# Side-chain substitutions in a nanobody modelled against a HigA-family antidote protein

A phenylalanine on a helix, with an arginine, a leucine and a glutamate on the following turns, marked the site studied on the HigA-family addiction module antidote protein of Spiribacter. The binder was a nanobody of 125 residues. All effects on binding, like the structures used to interpret them, were computed rather than measured.

Target sequence: MTGFAPLDGDKRPDAVDQALAPIPPGEVLTDQFMRPRSIRPTLLARAIRVPVNRITEIQCGRRRITAQTALLFARYFSTSPEFWMRLQMEYDLRAARLSRSTRAHLLDISRHVPLPPGHKAKG

Starting nanobody: QVQLVESGGGSVQAGGSLRLSCAASGRVFFPPQMAWFRQAPGKERENVAVIRRLRGKEYYAESVKGRFTISRDNAKNTVYLQMNSLKPEDTAVYYCAAYQIRYSGGDSYELKVYWGQGTQVTVSS

Predicted complex (target, then binder):
Amino acid sequence: MTGFAPLDGDKRPDAVDQALAPIPPGEVLTDQFMRPRSIRPTLLARAIRVPVNRITEIQCGRRRITAQTALLFARYFSTSPEFWMRLQMEYDLRAARLSRSTRAHLLDISRHVPLPPGHKAKG
Amino acid sequence: QVQLVESGGGSVQAGGSLRLSCAASGRVFFPPQMAWFRQAPGKERENVAVIRRLRGKEYYAESVKGRFTISRDNAKNTVYLQMNSLKPEDTAVYYCAAYQIRYSGGDSYELKVYWGQGTQVTVSS
């Protein structure tokens, strides 16, 4: 047996999904867009007419990508704005689902269950 | 195209140590997360440890916690797994994985997982 299983895009074991930490959109901006193109934060900020700290705060995760910023990144990098908004949305949900405090809070919320017809509460 | 190459596997007696390495090569490749997995004969592949690229929280499977340490050298695009106090149940093929978010046009992204070929670790009694 030369290998475990085909290692391609057709198969991704469930263990990979469980091990995946949420990837902040600012790391995607930095690692997949800026660094491969040798774009420093000052250059990007100038190119899209924003203060440089908006870029650096997004890169470090202190600032979310808003719809306005998604439009600016989309124009500059030739993506859709939906690409950036989806990255942000999926990060937010996955991070929240992995949060212990959020999990504990969710366990305290009962699902809505309507009373059956004719049910009488005891007083 | 991205290639991951594991090295450092081998045979060792119980209680011994090994250090695995996984070097990433290819065009521009800056994965945000890298991980080690293992698969013993007849068992499903399982996650052993995960590390993020920049300043990461390491994650360890409970079975290896305190014995294994994952680390990363970003300048070399290399991740390491230091395995101490090895037990026969650690015998497996160890795989390196790198996670990358890809944009290739359109409105969404893909999560791409790259795997190495694996390196055998054998721990004898």

Residues were numbered sequentially along each chain, without an antibody numbering scheme. In the starting model, that phenylalanine, target Phe83, lay against Tyr103 and Tyr109 of CDR3, the nanobody's third binding loop. CDR2 faced the acidic target residues Glu27 and Asp31, while the framework covered the region around target Val16. Each mutant was made from the best design so far, called the working design, and compared with it.

## 1. Tyr109Gln

The CDR3 substitution Tyr109Gln weakened predicted binding. The tyrosine had rested against target Phe83, Arg86, Leu87 and Glu90, with a hydrogen bond to Glu90, whereas the mutant could not be placed reliably on the target. Glutamine can form hydrogen bonds but has no broad ring, so it probably covered this helical face poorly. Tyr109 was retained.

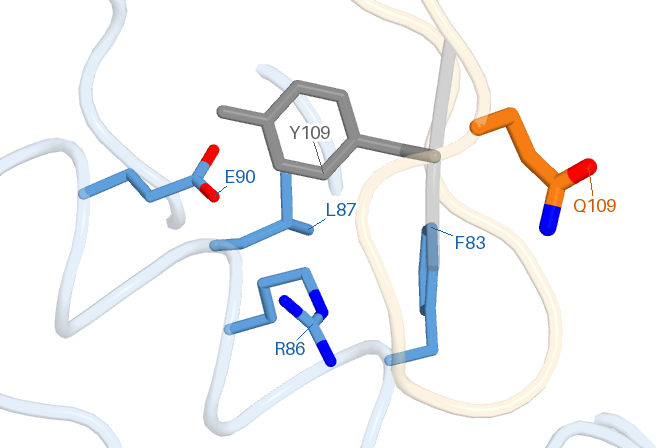
Tyr109Gln overlaid on the earlier pose, with the old side chain in gray, the new one in orange, and target Phe83, Arg86, Leu87 and Glu90 in blue. Dashes in these pictures mark polar contacts in a single prediction; the description keeps to bonds found in a majority of the models.

## 2. Gln33Ala and Tyr99Arg

Combining Gln33Ala in CDR1 with Tyr99Arg in CDR3 left predicted binding about the same. Binder Gln33 had donated a hydrogen bond to the backbone of target Ala21, while alanine only grazed target Leu20. Binder Tyr99 had covered target Val16 and Leu20. In a shifted pose, the arginine lay along target Leu20, Ala21 and Ile23, close to the positive charge of target Arg94. Gains and losses may have cancelled, and the working design stayed as it was.

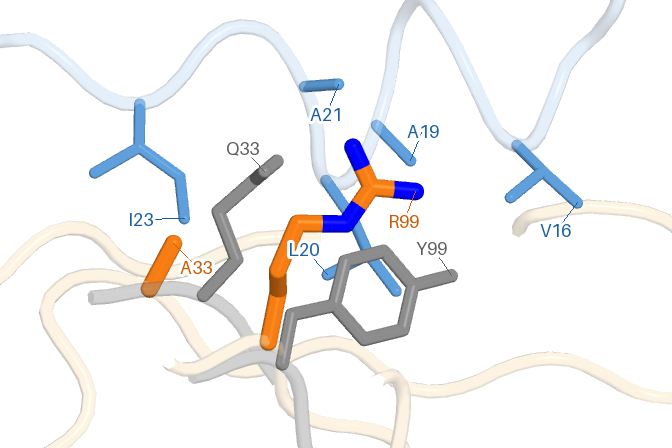
Tyr99Arg and Gln33Ala beside target Val16, Ala19, Leu20, Ala21 and Ile23.

## 3. Arg53Glu and Tyr103His

Predicted binding was weaker with Arg53Glu in CDR2 and Tyr103His in CDR3. Binder Arg53 had formed a salt bridge with target Asp31, although it also lay near target Arg35, and binder Tyr103 had contacted target Phe33, Thr79 and Phe83. The mutant had no dependable pose and was discarded. Charge reversal next to Asp31 could explain the decline, as could a smaller, more polar ring beside the phenylalanines.

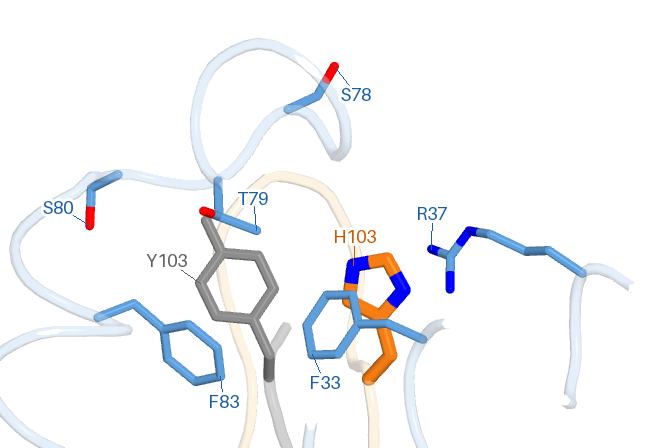
Tyr103His overlaid on the earlier pose, near target Phe33, Thr79, Ser80 and Phe83.

## 4. Asp107Glu

Asp107Glu, in CDR3, gave weaker predicted binding and was not kept. The aspartate had hydrogen-bonded to target Ser80 while touching the similarly charged target Glu82. An extra methylene may have spoiled that bond or brought the negative charges closer, but the mutant's placement was too uncertain to tell.

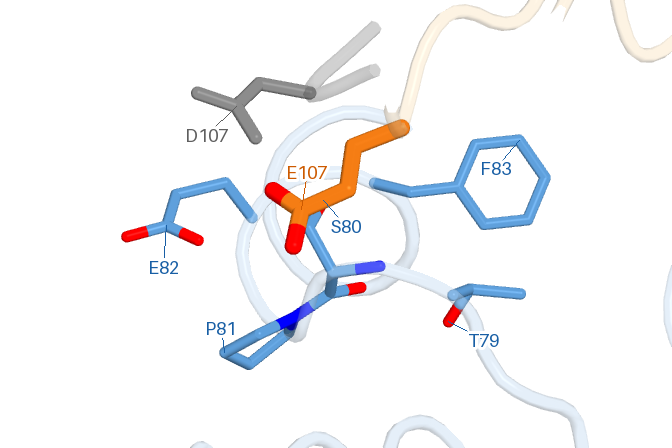
Asp107Glu overlaid on the earlier pose, along target Thr79 to Phe83.

## 5. Ile101Ser and Leu111Tyr

The CDR3 pair Ile101Ser and Leu111Tyr was predicted to bind more weakly. Binder Ile101 had sat on a hydrophobic patch formed by target Ile23, Val28 and Leu87, and binder Leu111 had touched target Leu20. No convincing complex emerged, and the pair was dropped. Serine would have covered less of the patch, although the tyrosine could also have contributed to the loss.

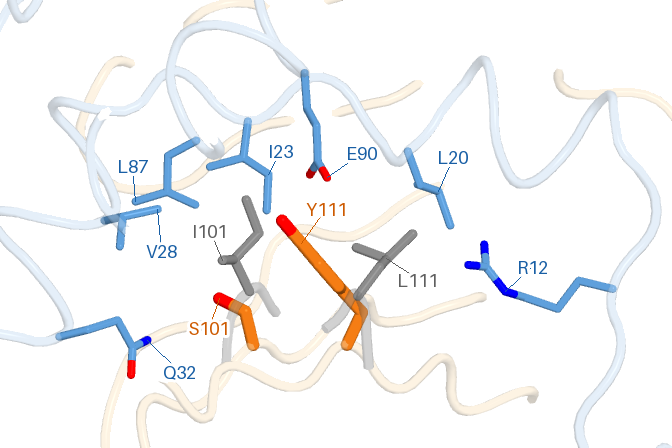
Ile101Ser and Leu111Tyr among target residues including Leu20, Ile23, Val28 and Leu87.

## 6. Phe30Ile and Tyr103Gln

With Phe30Ile in CDR1 and Tyr103Gln in CDR3, predicted binding weakened, so the starting sequence remained the working design. Binder Phe30 had leaned on target Asp31 and Arg35, and binder Tyr103 on target Phe33, Thr79 and Phe83. The new contacts could not be assigned with confidence. As in mutant 3, a polar replacement may have suited the target's aromatic rings poorly, but neither mutant changed position 103 alone.

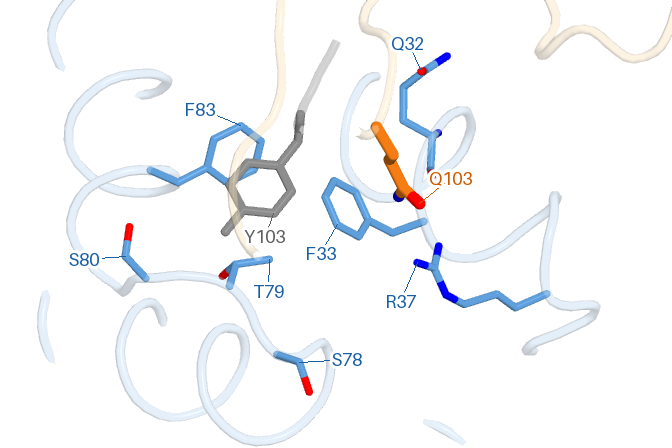
Tyr103Gln overlaid on the earlier pose, near target Gln32, Phe33, Thr79 and Phe83.

## 7. Tyr99Arg and Leu111Trp

Together, Tyr99Arg and Leu111Trp in CDR3 strengthened predicted binding, and this mutant became the working design. Where the tyrosine had touched target Val16 and Leu20, the arginine formed a salt bridge with target Asp17, hydrogen-bonded to the Leu20 backbone and lay against Leu20 and Ile23, despite the nearby target Arg94. The leucine had contacted target Leu20, whereas the larger tryptophan reached the patch of target Ile23, Val28 and Leu87. The pose shifted, and binder Phe30 left target Asp31 and Arg35.

The same arginine had made no salt bridge in mutant 2, which suggested that its role depended on its neighbours. Charge pairing and hydrophobic burial were both plausible sources of the gain, and neither was isolated.

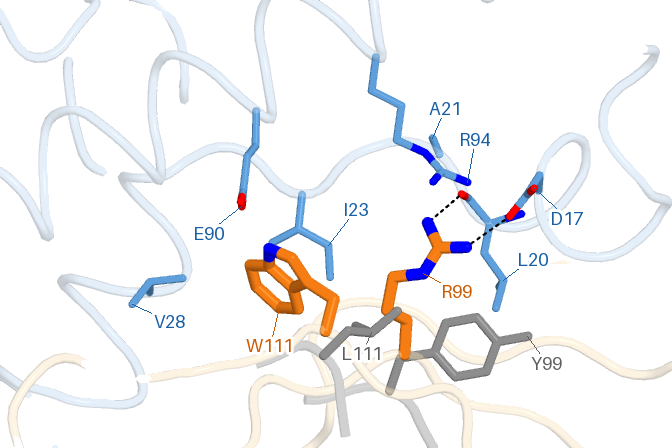
Tyr99Arg and Leu111Trp with target Asp17, Leu20, Ile23, Val28 and Arg94.

## 8. Arg53Tyr and Tyr109Asn

Predicted binding became far weaker when Arg53Tyr was combined with Tyr109Asn, and neither was carried forward. Tyrosine could not reproduce the arginine's salt bridge with target Asp31, and asparagine was probably too small to span target Phe83, Arg86, Leu87 and Glu90. The model offered no trustworthy arrangement, and either loss might have dominated.

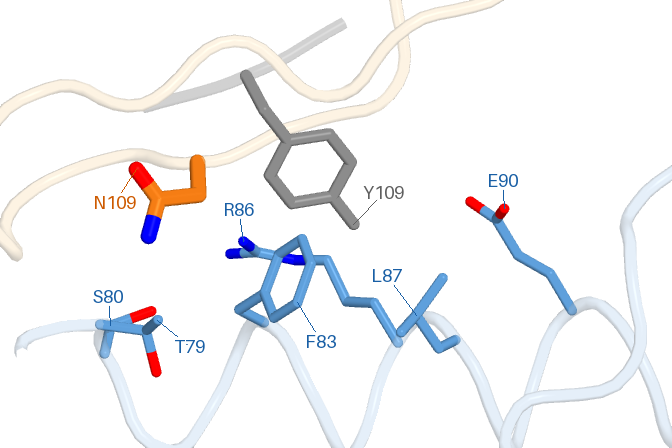
Tyr109Asn with target Phe83, Arg86, Leu87 and Glu90.

## 9. Phe29Ile and Arg53Leu

Phe29Ile in CDR1, paired with Arg53Leu, greatly weakened predicted binding. Binder Phe29 had rested on target Pro36, and binder Arg53 had paired with target Asp31. The mutant lacked a well-defined pose and was set aside. Every replacement of Arg53 had accompanied a decline, which was consistent with a useful salt bridge, although each had come with a second substitution.

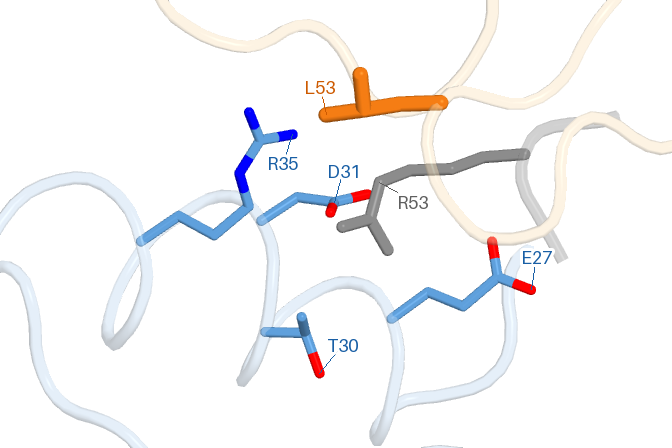
Arg53Leu with target Glu27, Thr30, Asp31 and Arg35.

## 10. Pro32Met

The single CDR1 substitution Pro32Met made predicted binding stronger and was adopted. Proline had touched only target Ile23. Methionine kept that contact and extended along target Glu27, Val28, Asp31 and Gln32, suggesting that its long, flexible side chain filled space that proline could not reach. The pose also moved: binder Phe37 exchanged target Ala15 for Leu20, and binder Arg53 drew away from the like charge of target Arg35. Part of the benefit may therefore have been indirect.

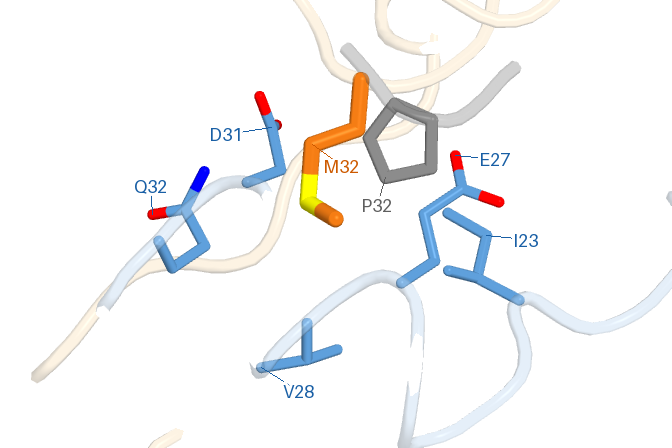
Pro32Met beside target Ile23, Glu27, Val28, Asp31 and Gln32.

## 11. Arg99Tyr and Tyr109Phe

A mutant carrying the reversion Arg99Tyr and the substitution Tyr109Phe had much weaker predicted binding and was rejected. Binder Arg99 had made a salt bridge with target Asp17 and a hydrogen bond to the backbone of target Ala21. Binder Tyr109 had hydrogen-bonded to target Glu90 and the Leu87 backbone, and phenylalanine preserved its ring without the hydroxyl. Lost polar contacts were a likely cause, but the new pose was unreliable and the two effects could not be separated.

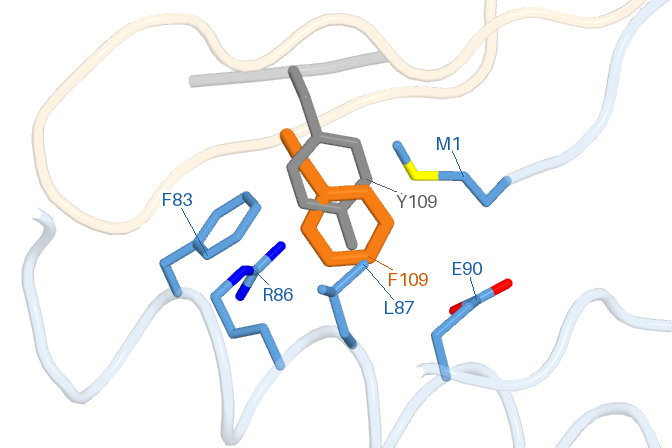
Tyr109Phe with target Phe83, Arg86, Leu87 and Glu90.

## 12. Tyr103Ile

Stronger predicted binding followed from Tyr103Ile, which entered the working design. By this stage the tyrosine had been touching target Phe83 and hydrogen-bonding to target Gln32. Isoleucine gave up that bond but fitted against target Gln32, Phe33 and Phe83. Nearby, binder Gly106 took over from binder Asp107 in bonding to the backbone of target Ser80. The position thus appeared to reward nonpolar packing without requiring a ring, a reading compatible with the earlier histidine and glutamine mutants.

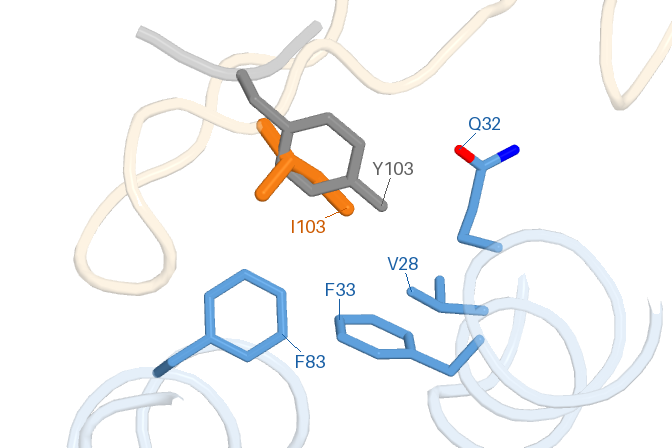
Tyr103Ile beside target Val28, Gln32, Phe33 and Phe83.

## 13. Leu54Phe and Ile101Asp

Introducing Leu54Phe in CDR2 with Ile101Asp in CDR3 left predicted binding far weaker. Binder Leu54 had lain along target Glu27, Thr30, Asp31 and Arg35, and binder Ile101 against target Val28 and Gln32. The mutant could not be positioned with confidence and was abandoned. Burying a carboxylate beside Val28 would probably have been costly, and the phenylalanine may also have crowded the helix.

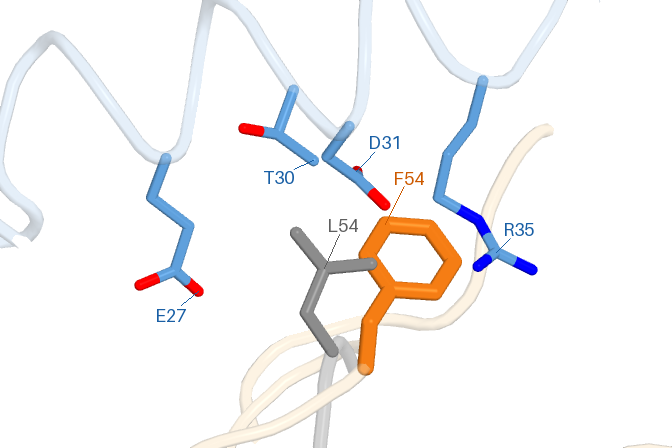
Leu54Phe overlaid on the earlier pose, near target Glu27, Thr30, Asp31 and Arg35.

## 14. Ile101Val

On its own, Ile101Val weakened predicted binding, so isoleucine stayed. Valine, one carbon smaller, still touched target Gln32 but no longer reached target Val28. Binder Met32 also lost contact with target Gln32, and binder Arg99 stopped packing against target Leu20. Since both side chains are nonpolar and branched, the result suggested that reach mattered here.

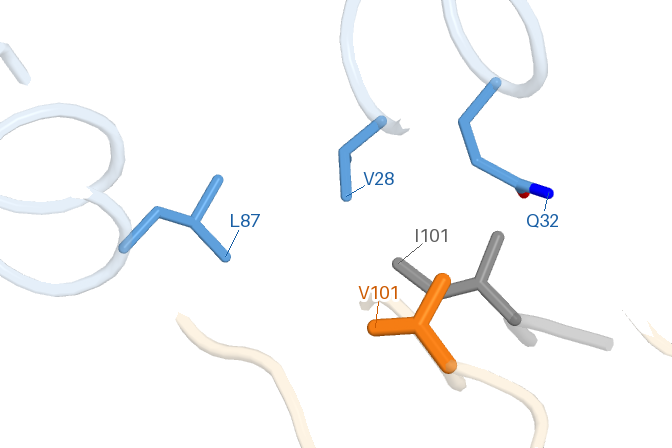
Ile101Val beside target Val28, Gln32 and Leu87.

## 15. Leu54Ala and Ala97Tyr

Predicted binding was stronger with Leu54Ala in CDR2 and Ala97Tyr in CDR3, and both were kept. Binder Ala97 had made no consistent contact, whereas tyrosine hydrogen-bonded to target Asp17 and lay against Asp17 and Leu20. Binder Phe37 also came to touch Asp17. At binder position 54, alanine retained target Glu27 but relinquished Thr30, Asp31 and Arg35. The tyrosine's new contacts offered one explanation, but a benefit from trimming the leucine could not be excluded.

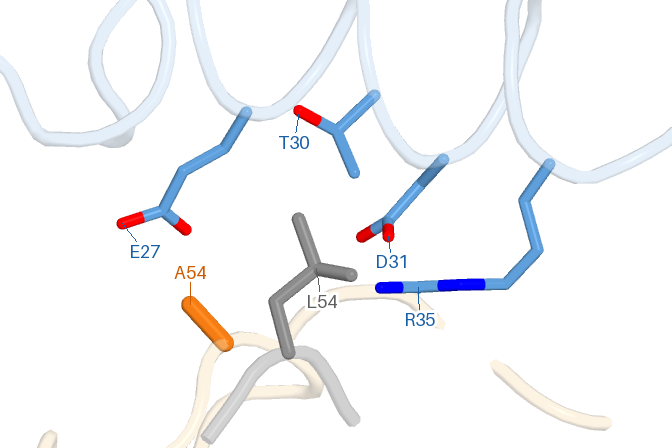
Leu54Ala beside target Glu27, Thr30, Asp31 and Arg35.

## 16. Arg55Thr

The CDR2 substitution Arg55Thr left predicted binding essentially unchanged and was not adopted. The arginine had had no stable partner, while threonine touched target Glu27, and binder Arg52 gained a hydrogen bond to the backbone of target Ala21. The contacts did not explain why these additions brought no advantage.

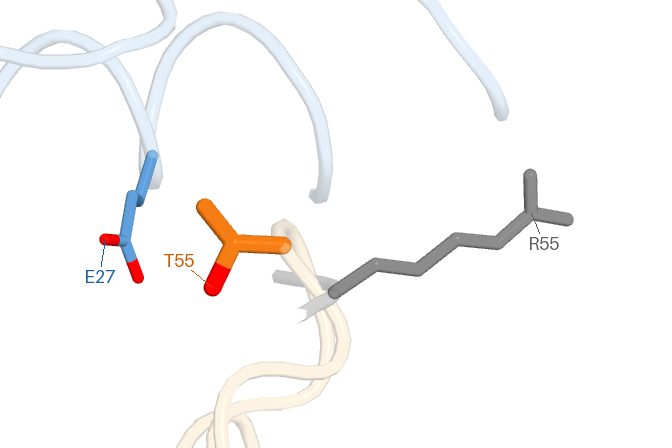
Arg55Thr beside target Glu27.

## The final design and the preferences of the site

The best design overall was mutant 15, which carried Pro32Met, Leu54Ala, Ala97Tyr, Tyr99Arg, Tyr103Ile and Leu111Trp. Its interface was modelled with confidence, and its predicted binding was far stronger than that of the starting nanobody.

Final nanobody: QVQLVESGGGSVQAGGSLRLSCAASGRVFFPMQMAWFRQAPGKERENVAVIRRARGKEYYAESVKGRFTISRDNAKNTVYLQMNSLKPEDTAVYYCYARQIRISGGDSYEWKVYWGQGTQVTVSS

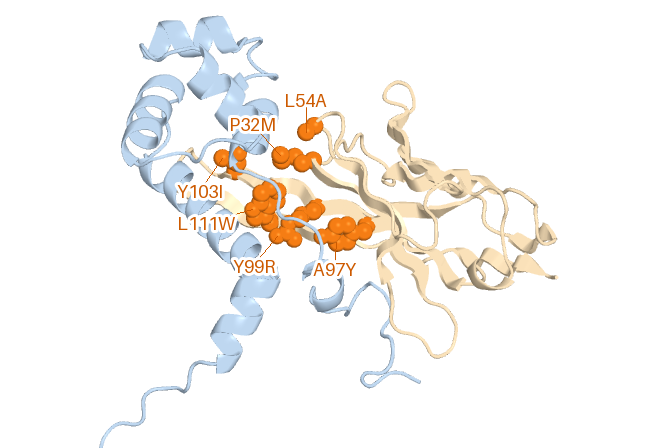
The whole final complex, with the target in pale blue, the binder in pale orange and the side chains that differ from the start as orange spheres.

The predictions favored a binder with a closely fitted hydrophobic centre. Binder Met32 and Trp111 covered target Ile23 and Val28, binder Ile101 reached target Val28 and Gln32, and binder Ile103 met target Phe33 and Phe83. Binder Tyr109 combined a ring against target Phe83, Arg86 and Leu87 with a hydrogen bond to target Glu90. Single substitutions supported the choices at binder positions 32, 101, 103 and 109.

Around that centre, the models favored partners for the target's acids: binder Tyr97 and Arg99 for target Asp17, binder Arg52 for target Glu27, and binder Arg53 for target Asp31. This evidence was less direct, because Arg52 was never varied and the others, like Trp111, were changed only in pairs. A small side chain sufficed at binder position 54, and threonine at 55 made little difference.

The predictions argued against shortening binder Ile101, lengthening binder Asp107 or exchanging binder Tyr109 for an amide side chain. With less certainty, they also disfavored serine or aspartate at binder position 101, histidine or glutamine at 103, and removal of the positive charge at 53 or 99.